# A helical minibinder for a ribonuclease P protein

The target was the protein component of ribonuclease P, the enzyme that trims precursor tRNAs, from Candidatus Cloacimonadota. The site spanned an N-terminal helix, neighboring strands and loops, and was rich in basic residues.

Target sequence: MIRWITSHREYVEFSKCRRSVKSKHFKALLLPDAQAPAVGITISKKVANAVGRNLLKRRMKAWLRASAAFLPNQLKMNIIARTGAADLNWQQLSDELEGLVKCIKQQEL

Starting binder, 80 residues: STIREEMDITMDQIENLIAMMDQFQDDLQEVEEDTGDQSEEGRRRREEKRQEIEEALRIFAEEKQELINEYNRLRALANQ

Here is the predicted structure of the unmutated complex.
Amino acid sequence: MIRWITSHREYVEFSKCRRSVKSKHFKALLLPDAQAPAVGITISKKVANAVGRNLLKRRMKAWLRASAAFLPNQLKMNIIARTGAADLNWQQLSDELEGLVKCIKQQEL
Amino acid sequence: STIREEMDITMDQIENLIAMMDQFQDDLQEVEEDTGDQSEEGRRRREEKRQEIEEALRIFAEEKQELINEYNRLRALANQ
């Protein structure tokens, strides 16, 4: 079960976040104190036009929802898409997000 | 070494703020274009959401300026 970060006030908590994990096309900002997997998504205008950003966001949500049992459960994450992310096909996006989450979980230990 | 590391962290935080502000501008446009619930209650909810987003954008703008000032301070120290 994922708690989606939907309140803009909660996104403000990430404003000066210093803890992150990066991949080529994504960066996860990490904050403590989540009881269940809590996830936000941020897509900058430099990544794609509005249609592309909406498509990318839907694909990221689909992967995260399908991978909920894999997600860390004592962190909340804001996953920021970086330049090039909207050009990934599904397999590339899936592999990269899986690698990102694996890296986050290894740092937790 | 540590000044350069702090400059990198500060720049990264600025980039994160810019990305979040971009996303919030999309959210604001979506609220402004929403025609799904045209009742008085629906209009009130959209106005409340609009105000929430605008307040968050003001907070981000202030924090971004603070980070820019810190970056410039660190750059000056690095040049000594």
């Amino acid at each position: 079960m994922i708690r989606w970060i939907t309140s803009h006030r909660e996104y403000v908590e990430f404003s000066k976040c210093r803890r992150s994990v990066k991949s080529k096309h994504f960066k996860a900002l990490l904050l403590p104190d989540a009881q269940a997997p809590a996830v936000g998504i941020t897509i900058s205008k430099k990544v794609a036009n509005a249609v592309g950003r909406n498509l990318l966001k839907r694909r990221m949500k689909a992967w995260l929802r399908a991978s909920a049992a894999f997600l860390p459960n004592q962190l909340k994450m804001n996953i920021i898409a970086r330049t090039g992310a909207a050009d990934l096909n599904w397999q590339q996006l899936s592999d990269e997000l899986e690698g990102l989450v694996k890296c986050i979980k290894q740092q937790e230990l | 070494s540590t000044i350069r590391e702090e400059m990198d962290i500060t720049m990264d935080q600025i980039e994160n703020l810019i990305a979040m502000m971009d996303q919030f501008q999309d959210d604001l446009q979506e609220v402004e274009e929403d025609t799904g619930d045209q009742s008085e209650e629906g209009r009130r909810r959209r106005e409340e959401k609009r105000q929430e987003i605008e307040e968050a954008l003001r907070i981000f703008a202030e924090e971004k300026q603070e980070l820019i000032n810190e970056y410039n301070r660190l750059r000056a120290l690095a040049n000594q």

The binder met this site with two helices. All structures and binding outcomes here were computed; nothing was measured. Each variant was compared with the baseline, the best design up to that point, and every substitution was in the binder.

## The first helix and its partners

The first variant changed phenylalanine 24 to valine, removing a ring that lay against target His8 and Tyr11. Predicted binding was unchanged. Valine reached only His8, suggesting that the Tyr11 contact was dispensable.

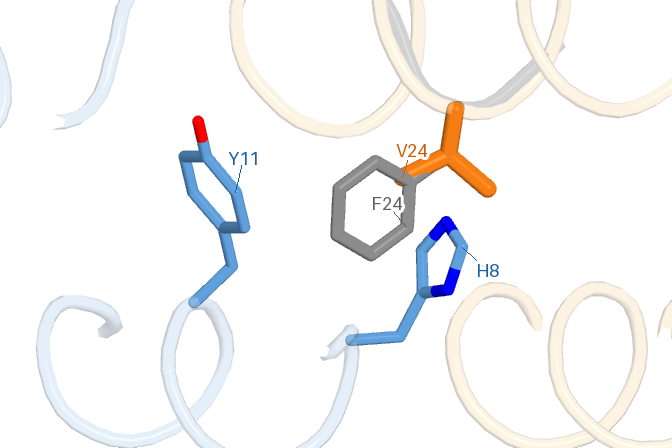
Phenylalanine 24 to valine near His8 and Tyr11, with the old side chain gray, the new one orange and target residues blue. These views use one predicted model apiece and draw its polar contacts as dashes; the description keeps to bonds found in a majority of the models.

Glutamate 32 to lysine reversed a charge that had no stable target partner. This was predicted to be harmless. Lysine found no partner either.

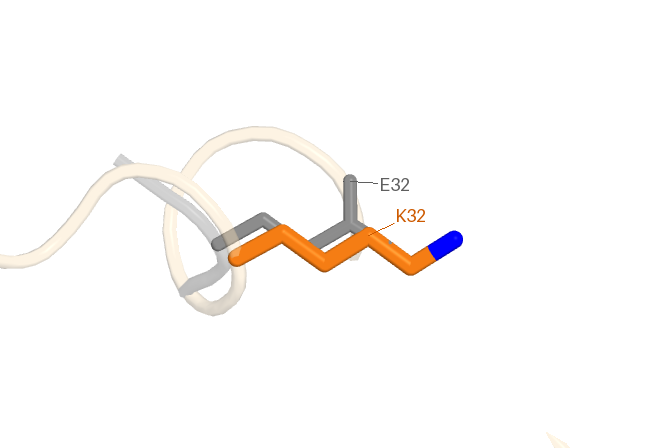
Glutamate 32 to lysine, with no target residue near enough to draw.

Methionine 20 to phenylalanine replaced a side chain resting on target Phe14 and Thr42. Predicted affinity stayed level. The ring added target Tyr11 and Leu29, but binder Asp12 lost its salt bridge to Lys22 and Asp27 let go of His8, perhaps offsetting the gain.

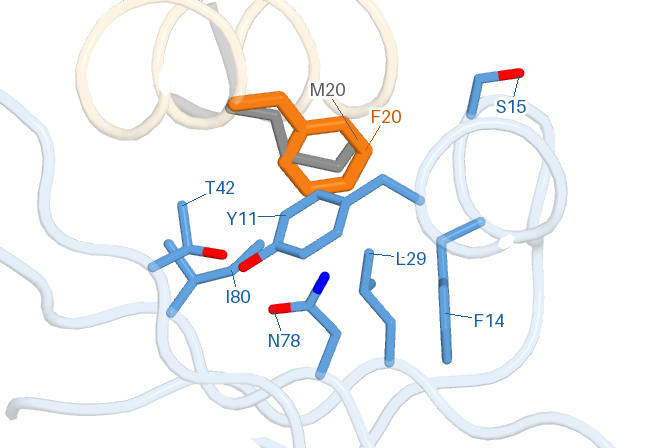
Methionine 20 to phenylalanine among target Tyr11, Phe14, Leu29 and Thr42.

## Contacts across both helices

Asparagine 16 to isoleucine was paired with glutamate 63 to threonine. Asn16 had hydrogen-bonded to target Lys27 and touched Leu29 and Ile80; Glu63 had hydrogen-bonded to Ser15 and touched Lys16. Predicted binding was reduced, and the baseline stood. Both new residues kept those neighbors without the hydrogen bonds. Isoleucine's inability to bond with Lys27 may have mattered, though neither substitution was isolated.

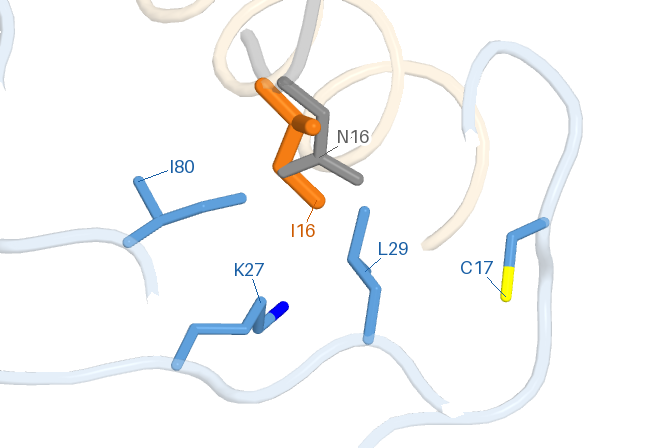
Asparagine 16 to isoleucine beside target Lys27, Leu29 and Ile80.

Next came glutamine 25 to arginine with alanine 56 to serine. Gln25 had grazed target Lys45, and Ala56 had brushed His8 and Val12. Predicted affinity did not shift. Arginine made no lasting contact and serine only faint ones, so little had apparently changed.

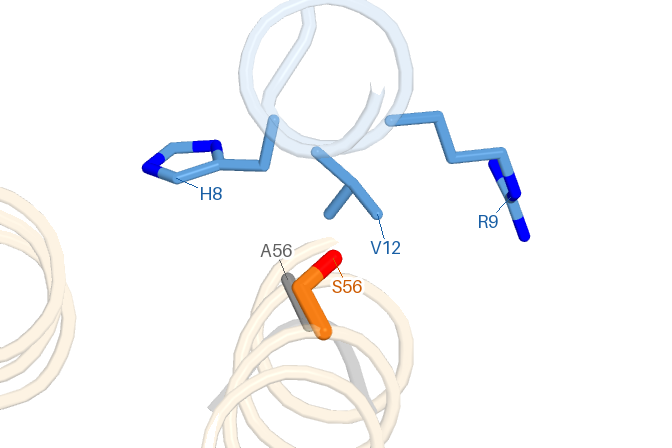
Alanine 56 to serine near target His8, Arg9 and Val12.

Phenylalanine 24 to tyrosine and glutamate 63 to proline revisited the contacts with target His8 and Tyr11, and with Ser15 and Lys16, respectively. The pair was predicted to be harmless. Tyrosine hydrogen-bonded to the His8 backbone, while proline only skimmed Val12 and Ser15. Gains and losses may have balanced.

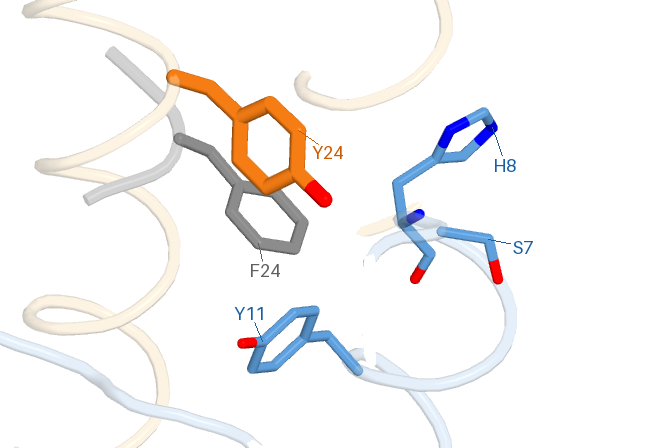
Phenylalanine 24 to tyrosine beside target Ser7, His8 and Tyr11.

Lysine 49 to alanine trimmed a second-helix residue that just reached target Thr6 and His8. Predicted binding was unaffected. Alanine touched neither, so those contacts probably contributed little.

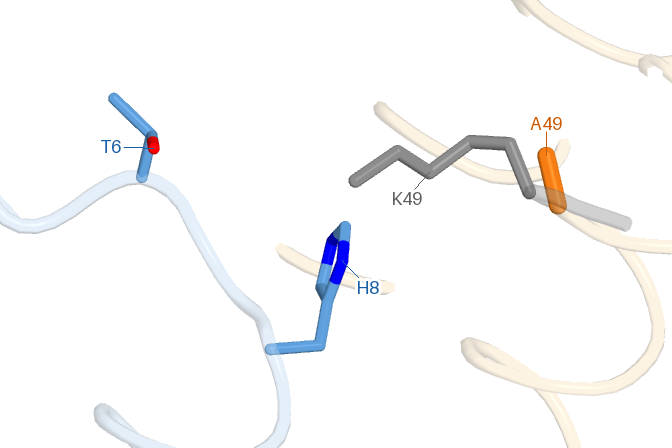
Lysine 49 to alanine near target Thr6 and His8.

## Facing the strands and the Lys16 loop

Alanine 19 to valine came with leucine 67 to phenylalanine. Ala19 had lightly touched target Thr42, Ile43, Ser44 and Ile80, and Leu67 had grazed Ser15. Predicted affinity increased, and this variant became the baseline. Valine's contacts remained light, while phenylalanine settled against target Lys16, plausibly covering its hydrocarbon stem. Binder Asp12 also gained a hydrogen bond to Ser20, and Asp26 a salt bridge to Lys45. Neither substitution could be credited alone.

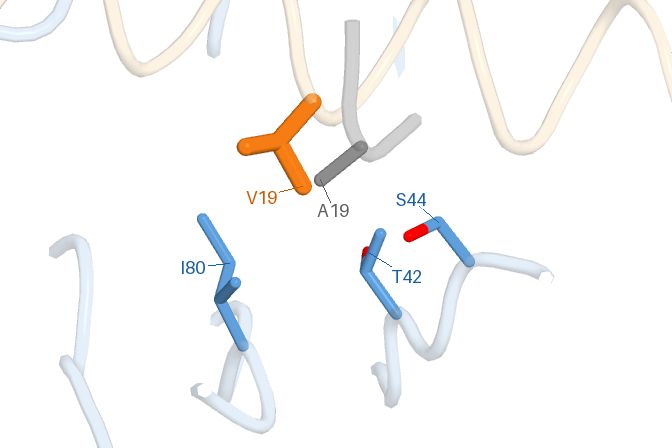
Alanine 19 to valine near target Thr42, Ser44 and Ile80.

Isoleucine 18 to threonine altered a first-helix position with no persistent target contact. Predicted binding held steady. Threonine likewise stayed out of the interface.

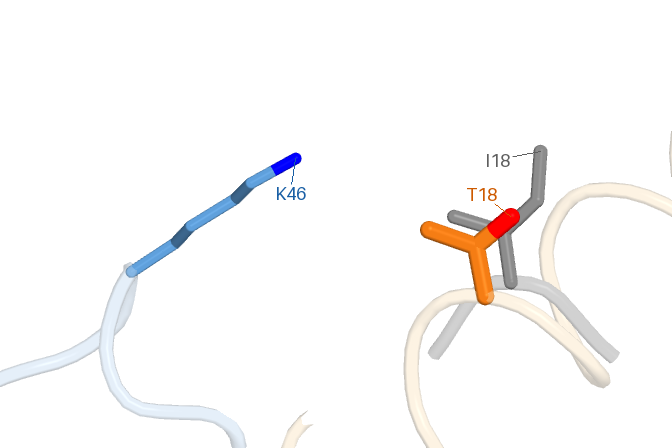
Isoleucine 18 to threonine, with target Lys46 nearby.

Glutamate 63 to valine was then made alone, at the residue that hydrogen-bonded to target Ser15 and touched Lys16. Predicted binding was improved, and Val63 was carried forward. Valine nestled against both, and binder Glu66 formed a salt bridge with Lys16. A compact nonpolar group may suit this spot while leaving the lysine's charge to Glu66. The similarly shaped threonine had made the same contacts, but its effect could have been masked by the accompanying Ile16.

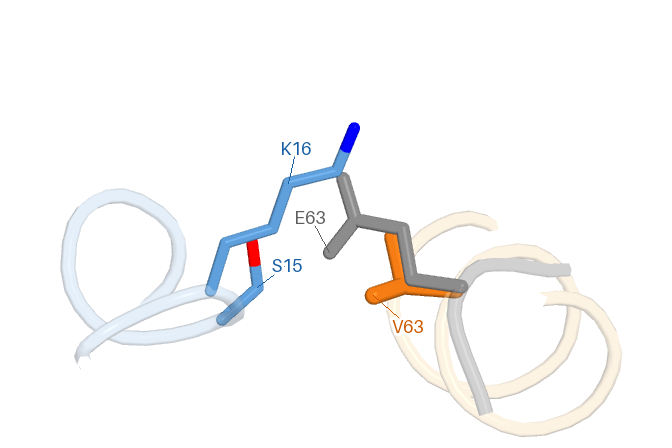
Glutamate 63 to valine against target Ser15 and Lys16.

Glutamate 62 to alanine removed a neighboring charge that lacked a target partner. Predicted affinity was unchanged. Alanine made no contact either, consistent with a position outside the interface.

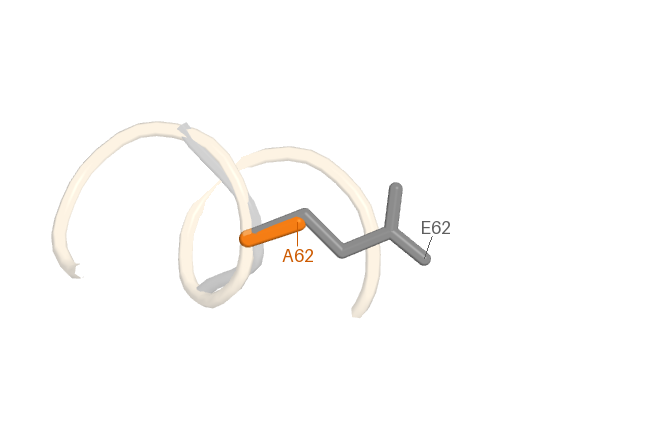
Glutamate 62 to alanine, with no target residue within drawing range.

Glutamine 13 to histidine was combined with valine 19 to arginine. Gln13 had hydrogen-bonded to the target's Lys16 backbone, and Val19 by now rested on Ile80. Predicted affinity was lower, so both were dropped. Histidine bonded to the target's Cys17 backbone and touched Arg18, while arginine reached Ser44, Ile80 and the Ala81 backbone. Binder Glu6 and Ile9 lost hold of Arg18, possibly outweighing these additions.

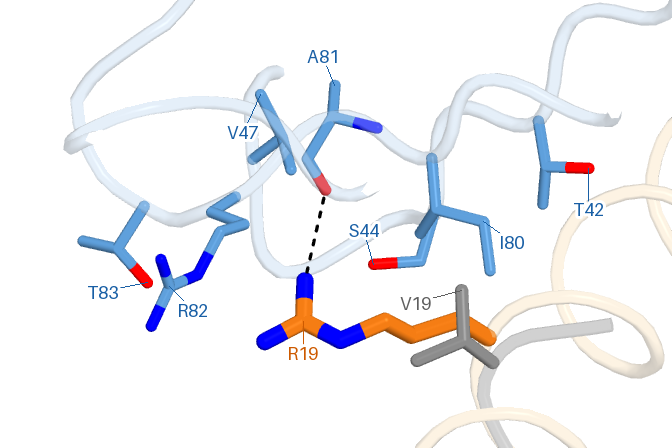
Valine 19 to arginine among target Ser44, Ile80, Ala81 and Arg82.

Three substitutions followed together: isoleucine 9 to valine, leucine 17 to proline and glutamate 66 to methionine. The original residues had touched target Arg18, touched Ser15 and formed a salt bridge with Lys16, respectively. Predicted affinity decreased sharply, and the baseline was kept. Valine scarcely reached Arg18, proline lost Ser15, and methionine met Lys16 without a charge. Binder Gln13 also lost its backbone hydrogen bond. Proline may have distorted the first helix, but its share could not be separated.

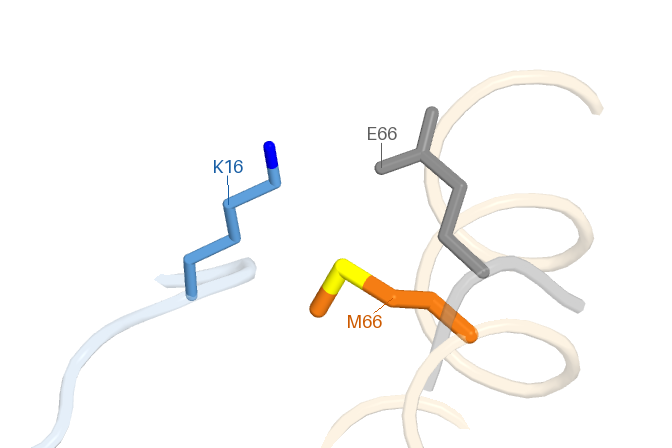
Glutamate 66 to methionine beside target Lys16.

Another variant combined valine 19 to threonine, methionine 20 to histidine and glutamate 52 to lysine. Val19 had contacted target Ile80 and Met20 Phe14, while Glu52 had hydrogen-bonded to the backbone of His8 and Arg9. The set was predicted to be harmful and was discarded. Threonine made only glancing contacts, histidine traded Phe14 for a hydrogen bond to target Asn78, and lysine touched nothing consistently. Lost nonpolar packing could explain this, as could removing an acid from the start of the target helix, where backbone NH groups favor negative charge.

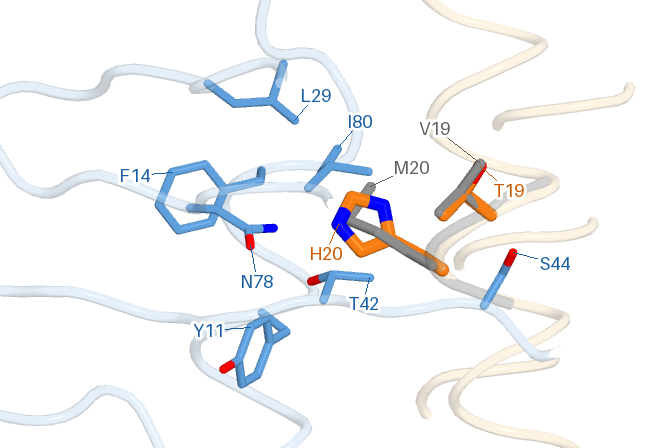
Methionine 20 to histidine and valine 19 to threonine near target Phe14, Thr42, Asn78 and Ile80.

## Around target Lys45 and Val12

Glutamate 5 to arginine, aspartate 26 to threonine and alanine 56 to glycine were made together. Glu5 had no stable contact, Asp26 formed salt bridges with target Lys45 and Arg53, and Ala56 brushed His8 and Val12. Predicted affinity was higher, and all three entered the baseline. Arginine had no partner, threonine touched Lys45 without either bridge, and glycine grazed Val12. Binder Met20 gained target Leu29 and Phe24 gained Val12, hinting at closer seating, though the contacts did not clearly explain the result.

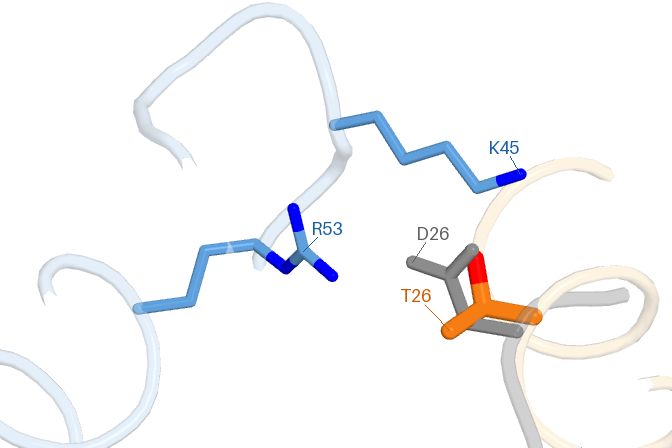
Aspartate 26 to threonine near target Lys45 and Arg53.

Aspartate 22 to glutamine replaced a residue that touched target Ser44 and Lys45 and hydrogen-bonded to the Lys45 backbone. Predicted binding was unchanged, and Asp22 stayed. Glutamine bonded to Ser44 instead, apparently an even exchange.

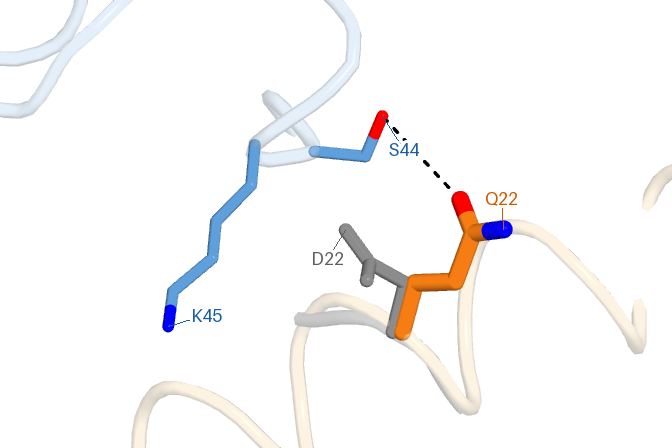
Aspartate 22 to glutamine beside target Ser44 and Lys45.

Phenylalanine 60 to tyrosine added a hydroxyl to a ring lying against target Val12 and Ser15. It was predicted to be harmless but was not retained. Tyrosine kept both contacts and hydrogen-bonded to the target's Tyr11 backbone, perhaps offset by binder Asp12 losing Ser20 and Thr26 losing Lys45.

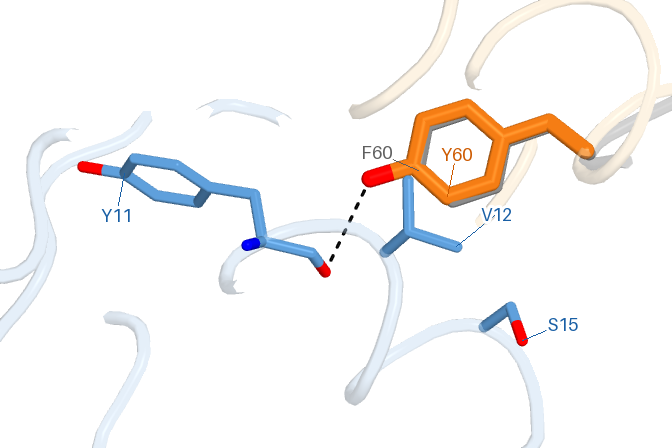
Phenylalanine 60 to tyrosine near target Tyr11, Val12 and Ser15.

## The whole interface

The best design carried Arg5, Val19, Thr26, Gly56, Val63 and Phe67. Its predicted binding was greatly improved over the start, and its interface was modelled with confidence.

Final sequence: STIRREMDITMDQIENLIVMMDQFQTDLQEVEEDTGDQSEEGRRRREEKRQEIEEGLRIFAEVKQEFINEYNRLRALANQ

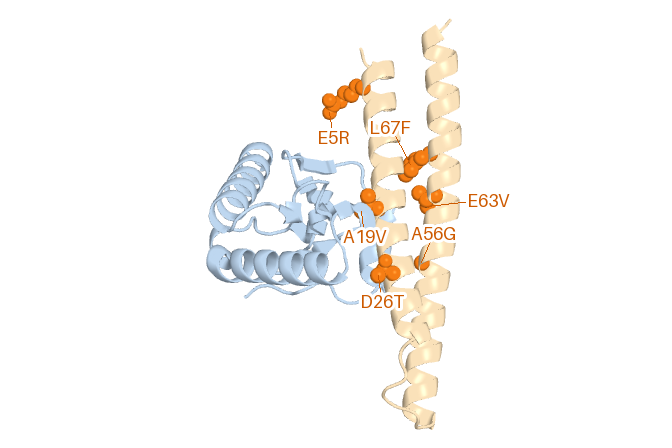
The final complex, with the target pale blue, the binder pale orange and side chains that differ from the start as orange spheres.

The predictions favored nonpolar coverage of the target's N-terminal helix and adjacent strands. Binder Phe24, Ile53, Ile59 and Phe60 covered the stretch from His8 to Ser15, Met20 met Phe14 and Leu29, and Val19 met Ile80. At target Lys16, the favored arrangement was Val63 and Phe67 alongside an acidic Glu66, with valine at 63 the only gain traced to a single substitution.

The favored polar contacts were binder Glu6 with target Arg18, Asp12 with Lys22 and Lys27, and Asn16 with Lys27, plus backbone hydrogen bonds from binder Gln13, Gln23 and Glu52. Position 22 accepted an acid or an amide, and position 26 did not need its salt bridges.

Changes to avoid, each seen only in combination, included proline at 17, isoleucine at 16, histidine at 13 or 20, arginine or threonine at 19 and lysine at 52. Extra contacts alone did not reliably raise predicted affinity.